The nanobody covers a mostly helical face of a PqqD family protein from the Bacteroidota/Chlorobiota group, along with the edge of a neighboring strand. This surface mixes hydrophobic side chains with exposed charges. All structures and binding outcomes here come from computation rather than measurement.

Target: MMMRQFEVPGYAAVSDTGFVFLGNTGETFNMNELAKEIYEQFKLHKNTDDIFNYVLENYEVDRQTFERDFDDFINRLLSFGLVKEL

Starting nanobody, numbered sequentially: QVQLVESGGGSVQAGGSLRLSCAASGQTFRIRDMGWFRQAPGKEREGVAALSGFAFFIYYADSVKGRFTVSLDNAKNTVYLQMNSLKPEDTALYYCAASLDPTWDLLRASSYDYWGQGTQVTVSA

Folding the sequences together gives this model.
Amino acid sequence: MMMRQFEVPGYAAVSDTGFVFLGNTGETFNMNELAKEIYEQFKLHKNTDDIFNYVLENYEVDRQTFERDFDDFINRLLSFGLVKEL
Amino acid sequence: QVQLVESGGGSVQAGGSLRLSCAASGQTFRIRDMGWFRQAPGKEREGVAALSGFAFFIYYADSVKGRFTVSLDNAKNTVYLQMNSLKPEDTALYYCAASLDPTWDLLRASSYDYWGQGTQVTVSA
């Protein structure tokens, strides 16, 4: 997996329940608990390898399916403006 | 080849609740998005709720926000739709759908490749 780093824009507001609001556009998003946890690690400037390994160590997921879905998640975050790649 | 089978439909009074299930089988590893759609007589099919892989993103039509909850059981390849505070206008045939490609509009029916047979929900006043 490629080592990539992302940041969360300052205008993104995240609730305890996974609701995310973009203050610059007014757009809203719903994330599940795992997605929220991953999103918060981007706020801590963790790279994708560290996040990927964290999930594999702490959750019972199929590696190949998760790798694909994690990549899809990142691409959607980028497209929605929820993260910026550093 | 993916097969989708809905269940859990039925008749309830307004204010009641129902829980729909959609079991996926076949090449389920190819599924990227799943969604619930509904079609009332004389109306166009409309998106109700949808989720991306691992349910990372979850979407709802404005008409059902706060009343319906979609969820995923990856281990069972099953998607659920919990429908609370049901209204007569929720009466429709409810379909489960699966997409093999990620989409930006998870509530657009044309983005979905596989469909179930539907399960009827009827809400009486």

Each variant mutates the incumbent, the best nanobody so far, and is compared with it.

## Variant 1

F54L and F56Y, both in CDR2, are expected to reduce affinity sharply. The original F54 rests on target V61, T65, F66 and D69, while F56 nestles among L34, A35, I38, F66, D69 and F73. Tyrosine's hydroxyl may suit that largely hydrophobic pocket poorly, but no reliable complex emerges to show which mutation matters.

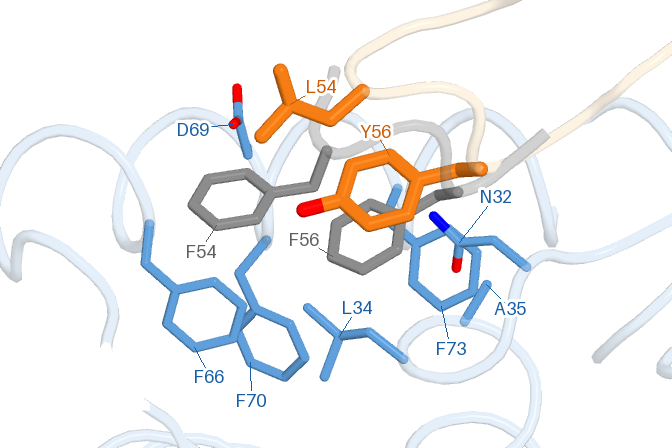
F56Y and F54L near target L34, F66 and F73, with old side chains gray, new ones orange and target residues blue. Only one of the repeated predictions is pictured each time, with dashes for its possible hydrogen bonds; the description keeps to bonds found in a majority of the models.

## Variant 2

F29L (CDR1), F56I and L106M (CDR3) underperform badly in silico, with no dependable binding mode. Binder F29 hydrogen-bonds to target R68 through its backbone, and L106 only grazes R76. Losing F56 seems costlier, since branched isoleucine cannot fill the space of a flat ring.

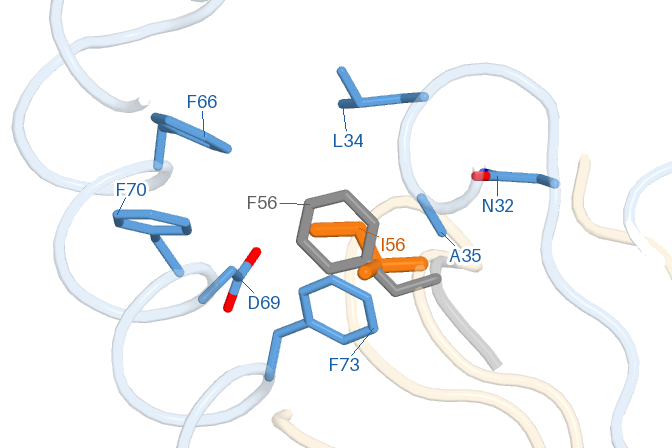
F56I beside target L34, F66 and F73.

## Variant 3

R30S, S99G and W104L are computed to be favorable and become the incumbent. In CDR3, leucine covers target R76, S79 and F80 just as tryptophan does, and binder F29 gains packing against Q64 and T65. R30S removes a positive charge near target R68, possibly easing repulsion. Position 99 makes no lasting contact either way.

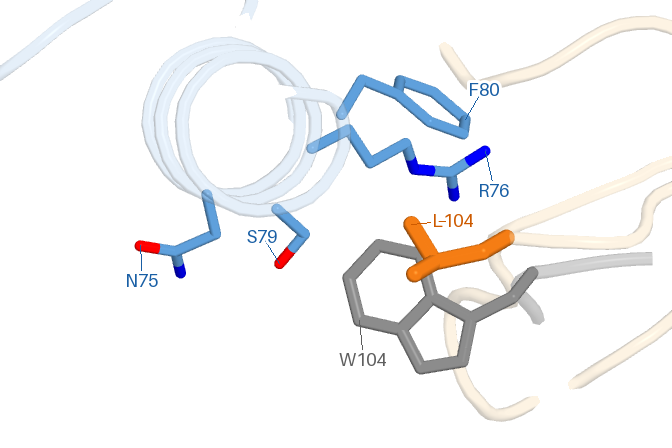
W104L against target R76, S79 and F80.

## Variant 4

S52T, I58P and L104W are predicted to be severely damaging, and no convincing complex forms. Binder I58 pairs backbone to backbone with target N30 on the strand. Proline lacks an amide hydrogen and restricts the backbone, making it the main suspect. S52 merely brushes R76, and W104 is compatible with the starting pose.

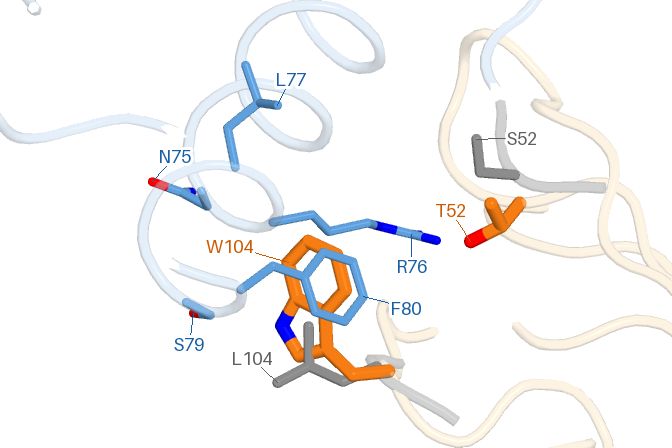
L104W and S52T, overlaid on the earlier pose, near target R76 and F80.

## Variant 5

G53A, F54M and T103S are expected to enhance affinity, and all are carried forward. A53 now packs against target D69, and S103 gains a backbone hydrogen bond to R76. M54 keeps the backbone bond to N32 and the packing on F66 and D69, but loses V61 and T65. The credit cannot be divided among them.

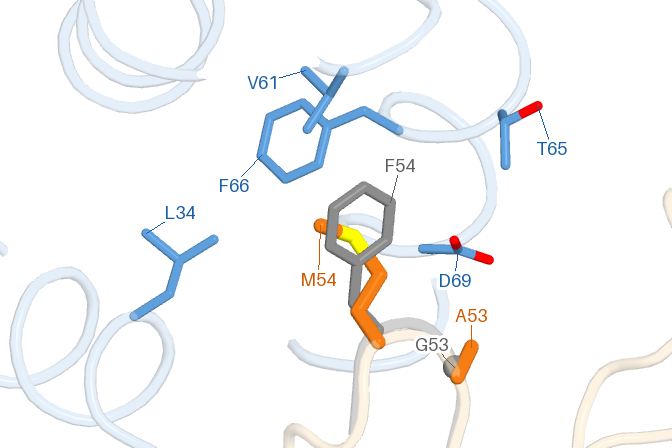
F54M and G53A near target T65, F66 and D69.

## Variant 6

F29D, I31D and L104Y are computed to be strongly unfavorable. Both CDR1 aspartates form salt bridges with target R68, replacing backbone hydrogen bonds. However, D31 also sits near the negative D69, and binder R32 loses its salt bridge to D72. Y104 keeps leucine's partners, so the cost probably lies in CDR1.

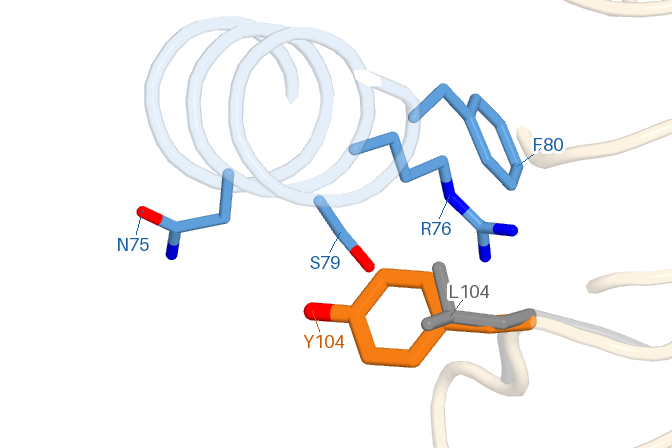
L104Y against target R76, S79 and F80.

## Variant 7

With F57H, P102Y and L104I, the design underperforms heavily in silico and has no trustworthy pose. Binder F57 lies on target F29, M31, F73, R76, F80 and L82, a mostly hydrophobic patch where histidine may be too polar. Replacing P102, which rests on D72, could also reshape CDR3.

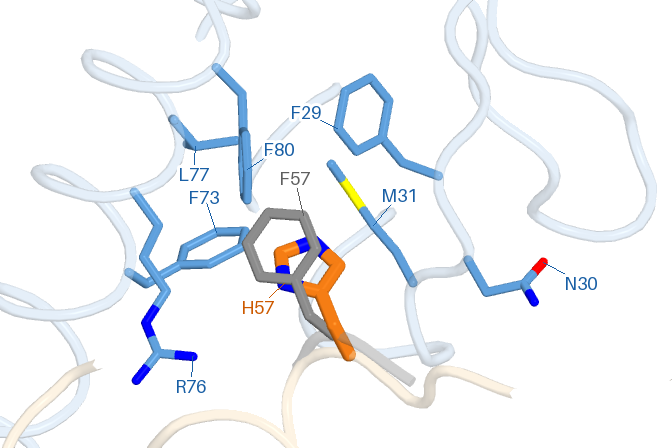
F57H, overlaid on the earlier pose, near target M31, F73 and F80.

## Variant 8

Y59R and P102R are expected to reduce affinity greatly. R102 makes a salt bridge with target D72 and reaches N75 and R76, but binder L104 loses R76, and position 59 loses its faint contact with F80. Lost proline rigidity, or extra positive charge beside R76, may outweigh the new ion pair.

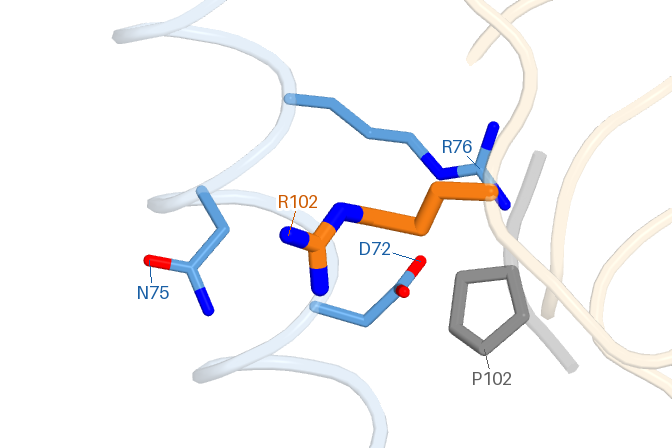
P102R beside target D72, N75 and R76.

## Variant 9

F29L, I31A and F56L are predicted to be highly damaging, leaving the binding mode unresolved. Binder F29 and I31 both hold target R68 through their backbones. Leucine preserves hydrophobicity at 56, so the pocket may need phenylalanine's shape, although the CDR1 mutations could also contribute.

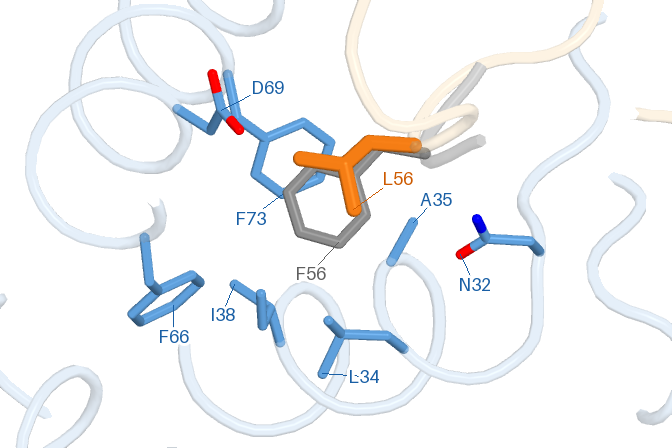
F56L among target L34, I38 and F73.

## Variant 10

I31L, A55K and L104I are computed to be very unfavorable, and no credible complex results. Binder A55 hydrogen-bonds through its backbone to target N32, where a long, charged lysine may not fit. The other swaps look milder, though they shift side-chain branching near target R68 and F80.

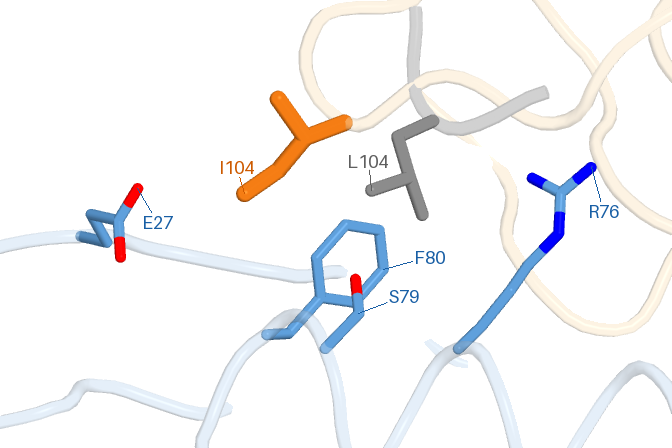
L104I near target R76, S79 and F80.

## Variant 11

A53G and F57L outperform the incumbent in silico and replace it. L57 keeps only target F73 and R76 from the ring's broad footprint, and G53 just skims D69. Meanwhile, binder M54 picks up V61 and T65. The smaller residues may let CDR2 settle better.

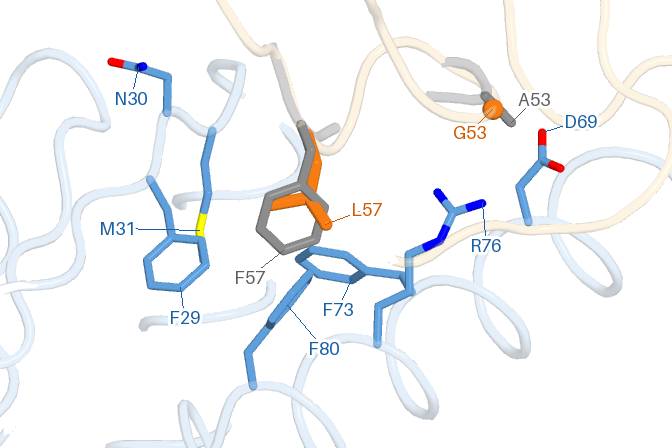
F57L and A53G near target D69, F73 and R76.

## Variant 12

F29W, S52D and G53N are expected to reduce affinity drastically, with no reliable pose to inspect. Tryptophan may be too bulky where binder F29 meets target Q64 and R68. Aspartate and asparagine also add polar groups near D69 and R76, where the incumbent's small residues hardly make contact.

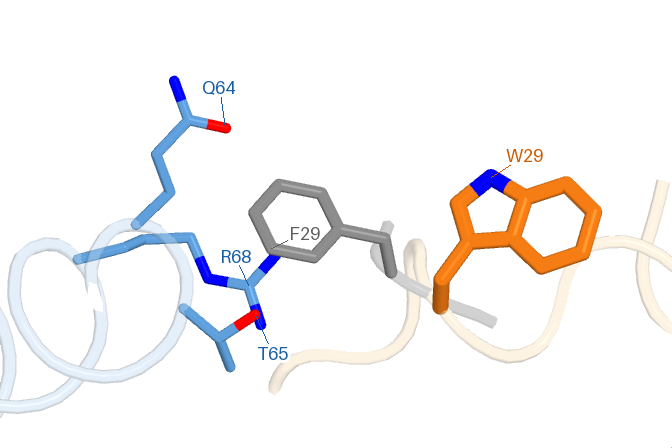
F29W beside target Q64, T65 and R68.

## Variant 13

G53A, L57F and L106A are computed to be unfavorable. F57 recovers its wide hydrophobic footprint, A53 packs on target D69, and binder Y59 gains a hydrogen bond to R76. Yet M54 again loses V61 and T65. Since position 106 has no persistent contact, this supports the G53 and L57 pairing.

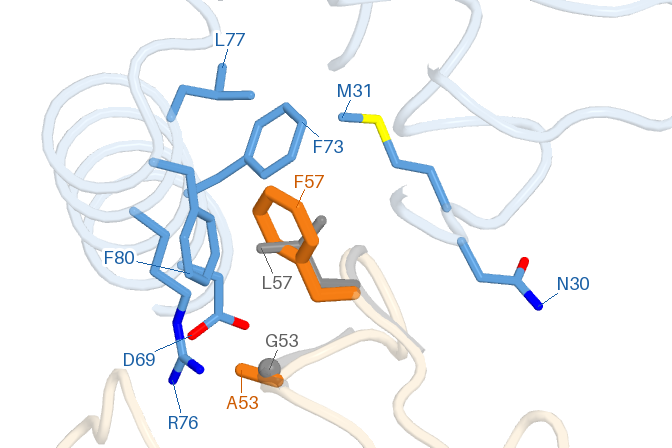
L57F and G53A near target M31, D69 and F73.

## Variant 14

S52T and D105E are predicted to be tolerated, with essentially no change, so the incumbent stays. T52 packs against target R76, and binder L57 reaches target F29 and M31, but I58 loses its packing on N32. Position 105 remains without a stable contact.

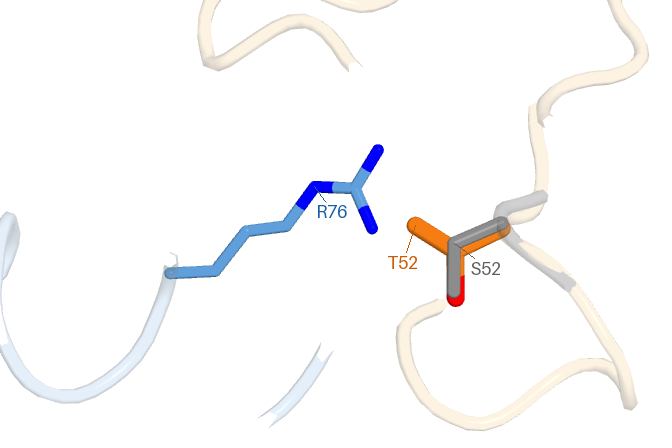
S52T beside target R76.

## Variant 15

D33N, G53N and L57K underperform by a wide margin in silico and yield no convincing complex. D33N removes the charge behind a salt bridge to target R76. L57K puts a positive charge where leucine meets F73 and R76, and N53 may crowd D69. Any of these could be responsible.

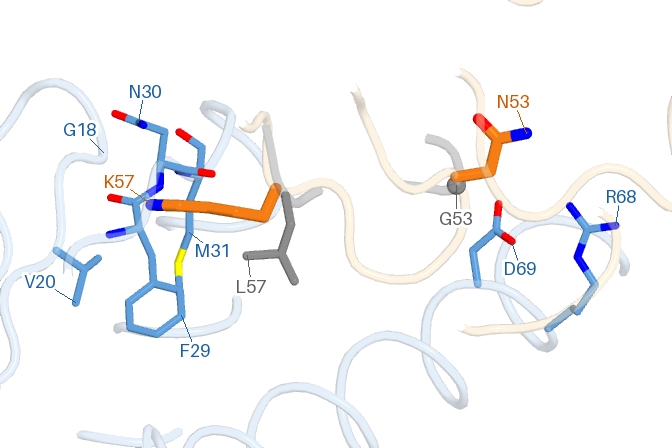
L57K and G53N, overlaid on the earlier pose, near target M31, R68 and D69.

## Variant 16

A55R, I58P and Y59R are predicted to be deeply damaging, and the pose is uncertain. Proline again threatens the backbone pairing with target N30, while arginine adds bulk where A55 bonds to N32. Y59 has only a marginal contact with F80 to lose.

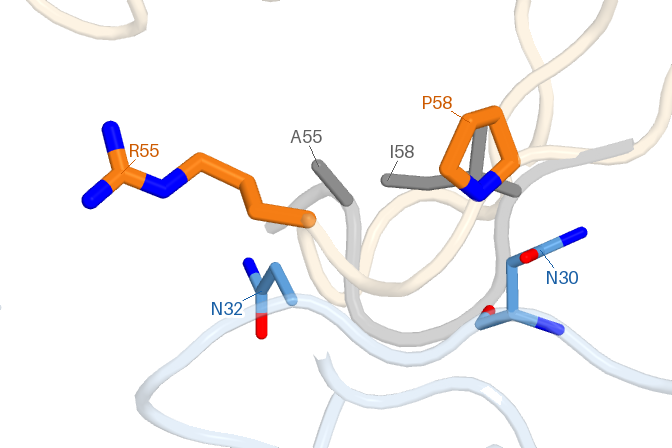
A55R and I58P, overlaid on the earlier pose, beside target N30 and N32.

## What the target wants

Variant 11 is the overall best, predicted with a confident interface to far outperform the start. It carries R30S, F54M, F57L, S99G, T103S and W104L.

Final nanobody: QVQLVESGGGSVQAGGSLRLSCAASGQTFSIRDMGWFRQAPGKEREGVAALSGMAFLIYYADSVKGRFTVSLDNAKNTVYLQMNSLKPEDTALYYCAAGLDPSLDLLRASSYDYWGQGTQVTVSA

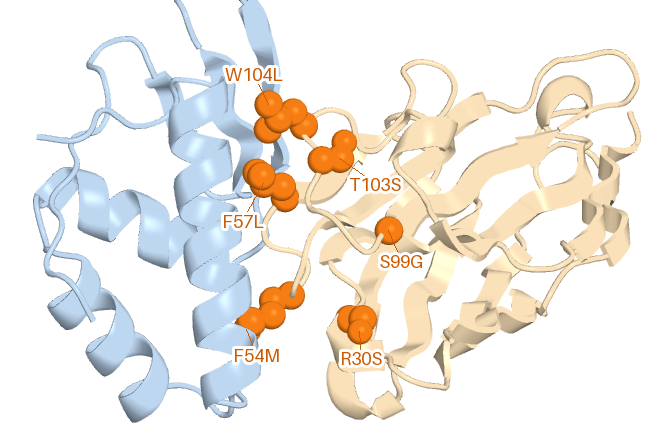
The final complex, with the target pale blue, the binder pale orange and changed side chains as orange spheres.

The predictions favor an interface anchored by CDR2. Binder F56 fills the pocket around target L34, I38 and F73, while the backbones of 54, 55, 56 and 58 bond to target N32 and N30. Around that anchor, they favor small residues at 53 and 55, methionine at 54 and leucine at 57.

On the flanks, the favored designs keep binder F29 and I31 at target R68, with salt bridges from R32 to D72 and from D33 to R76. In CDR3, P102 rests on target D72, S103 bonds to R76, and L104 suffices to cover F80.

The predictions argue against replacing F56, placing proline at 58, putting polar or charged groups at 55 or 57, and adding salt bridges at the expense of existing contacts. These mutations all appear in combinations, so each warning is an inference.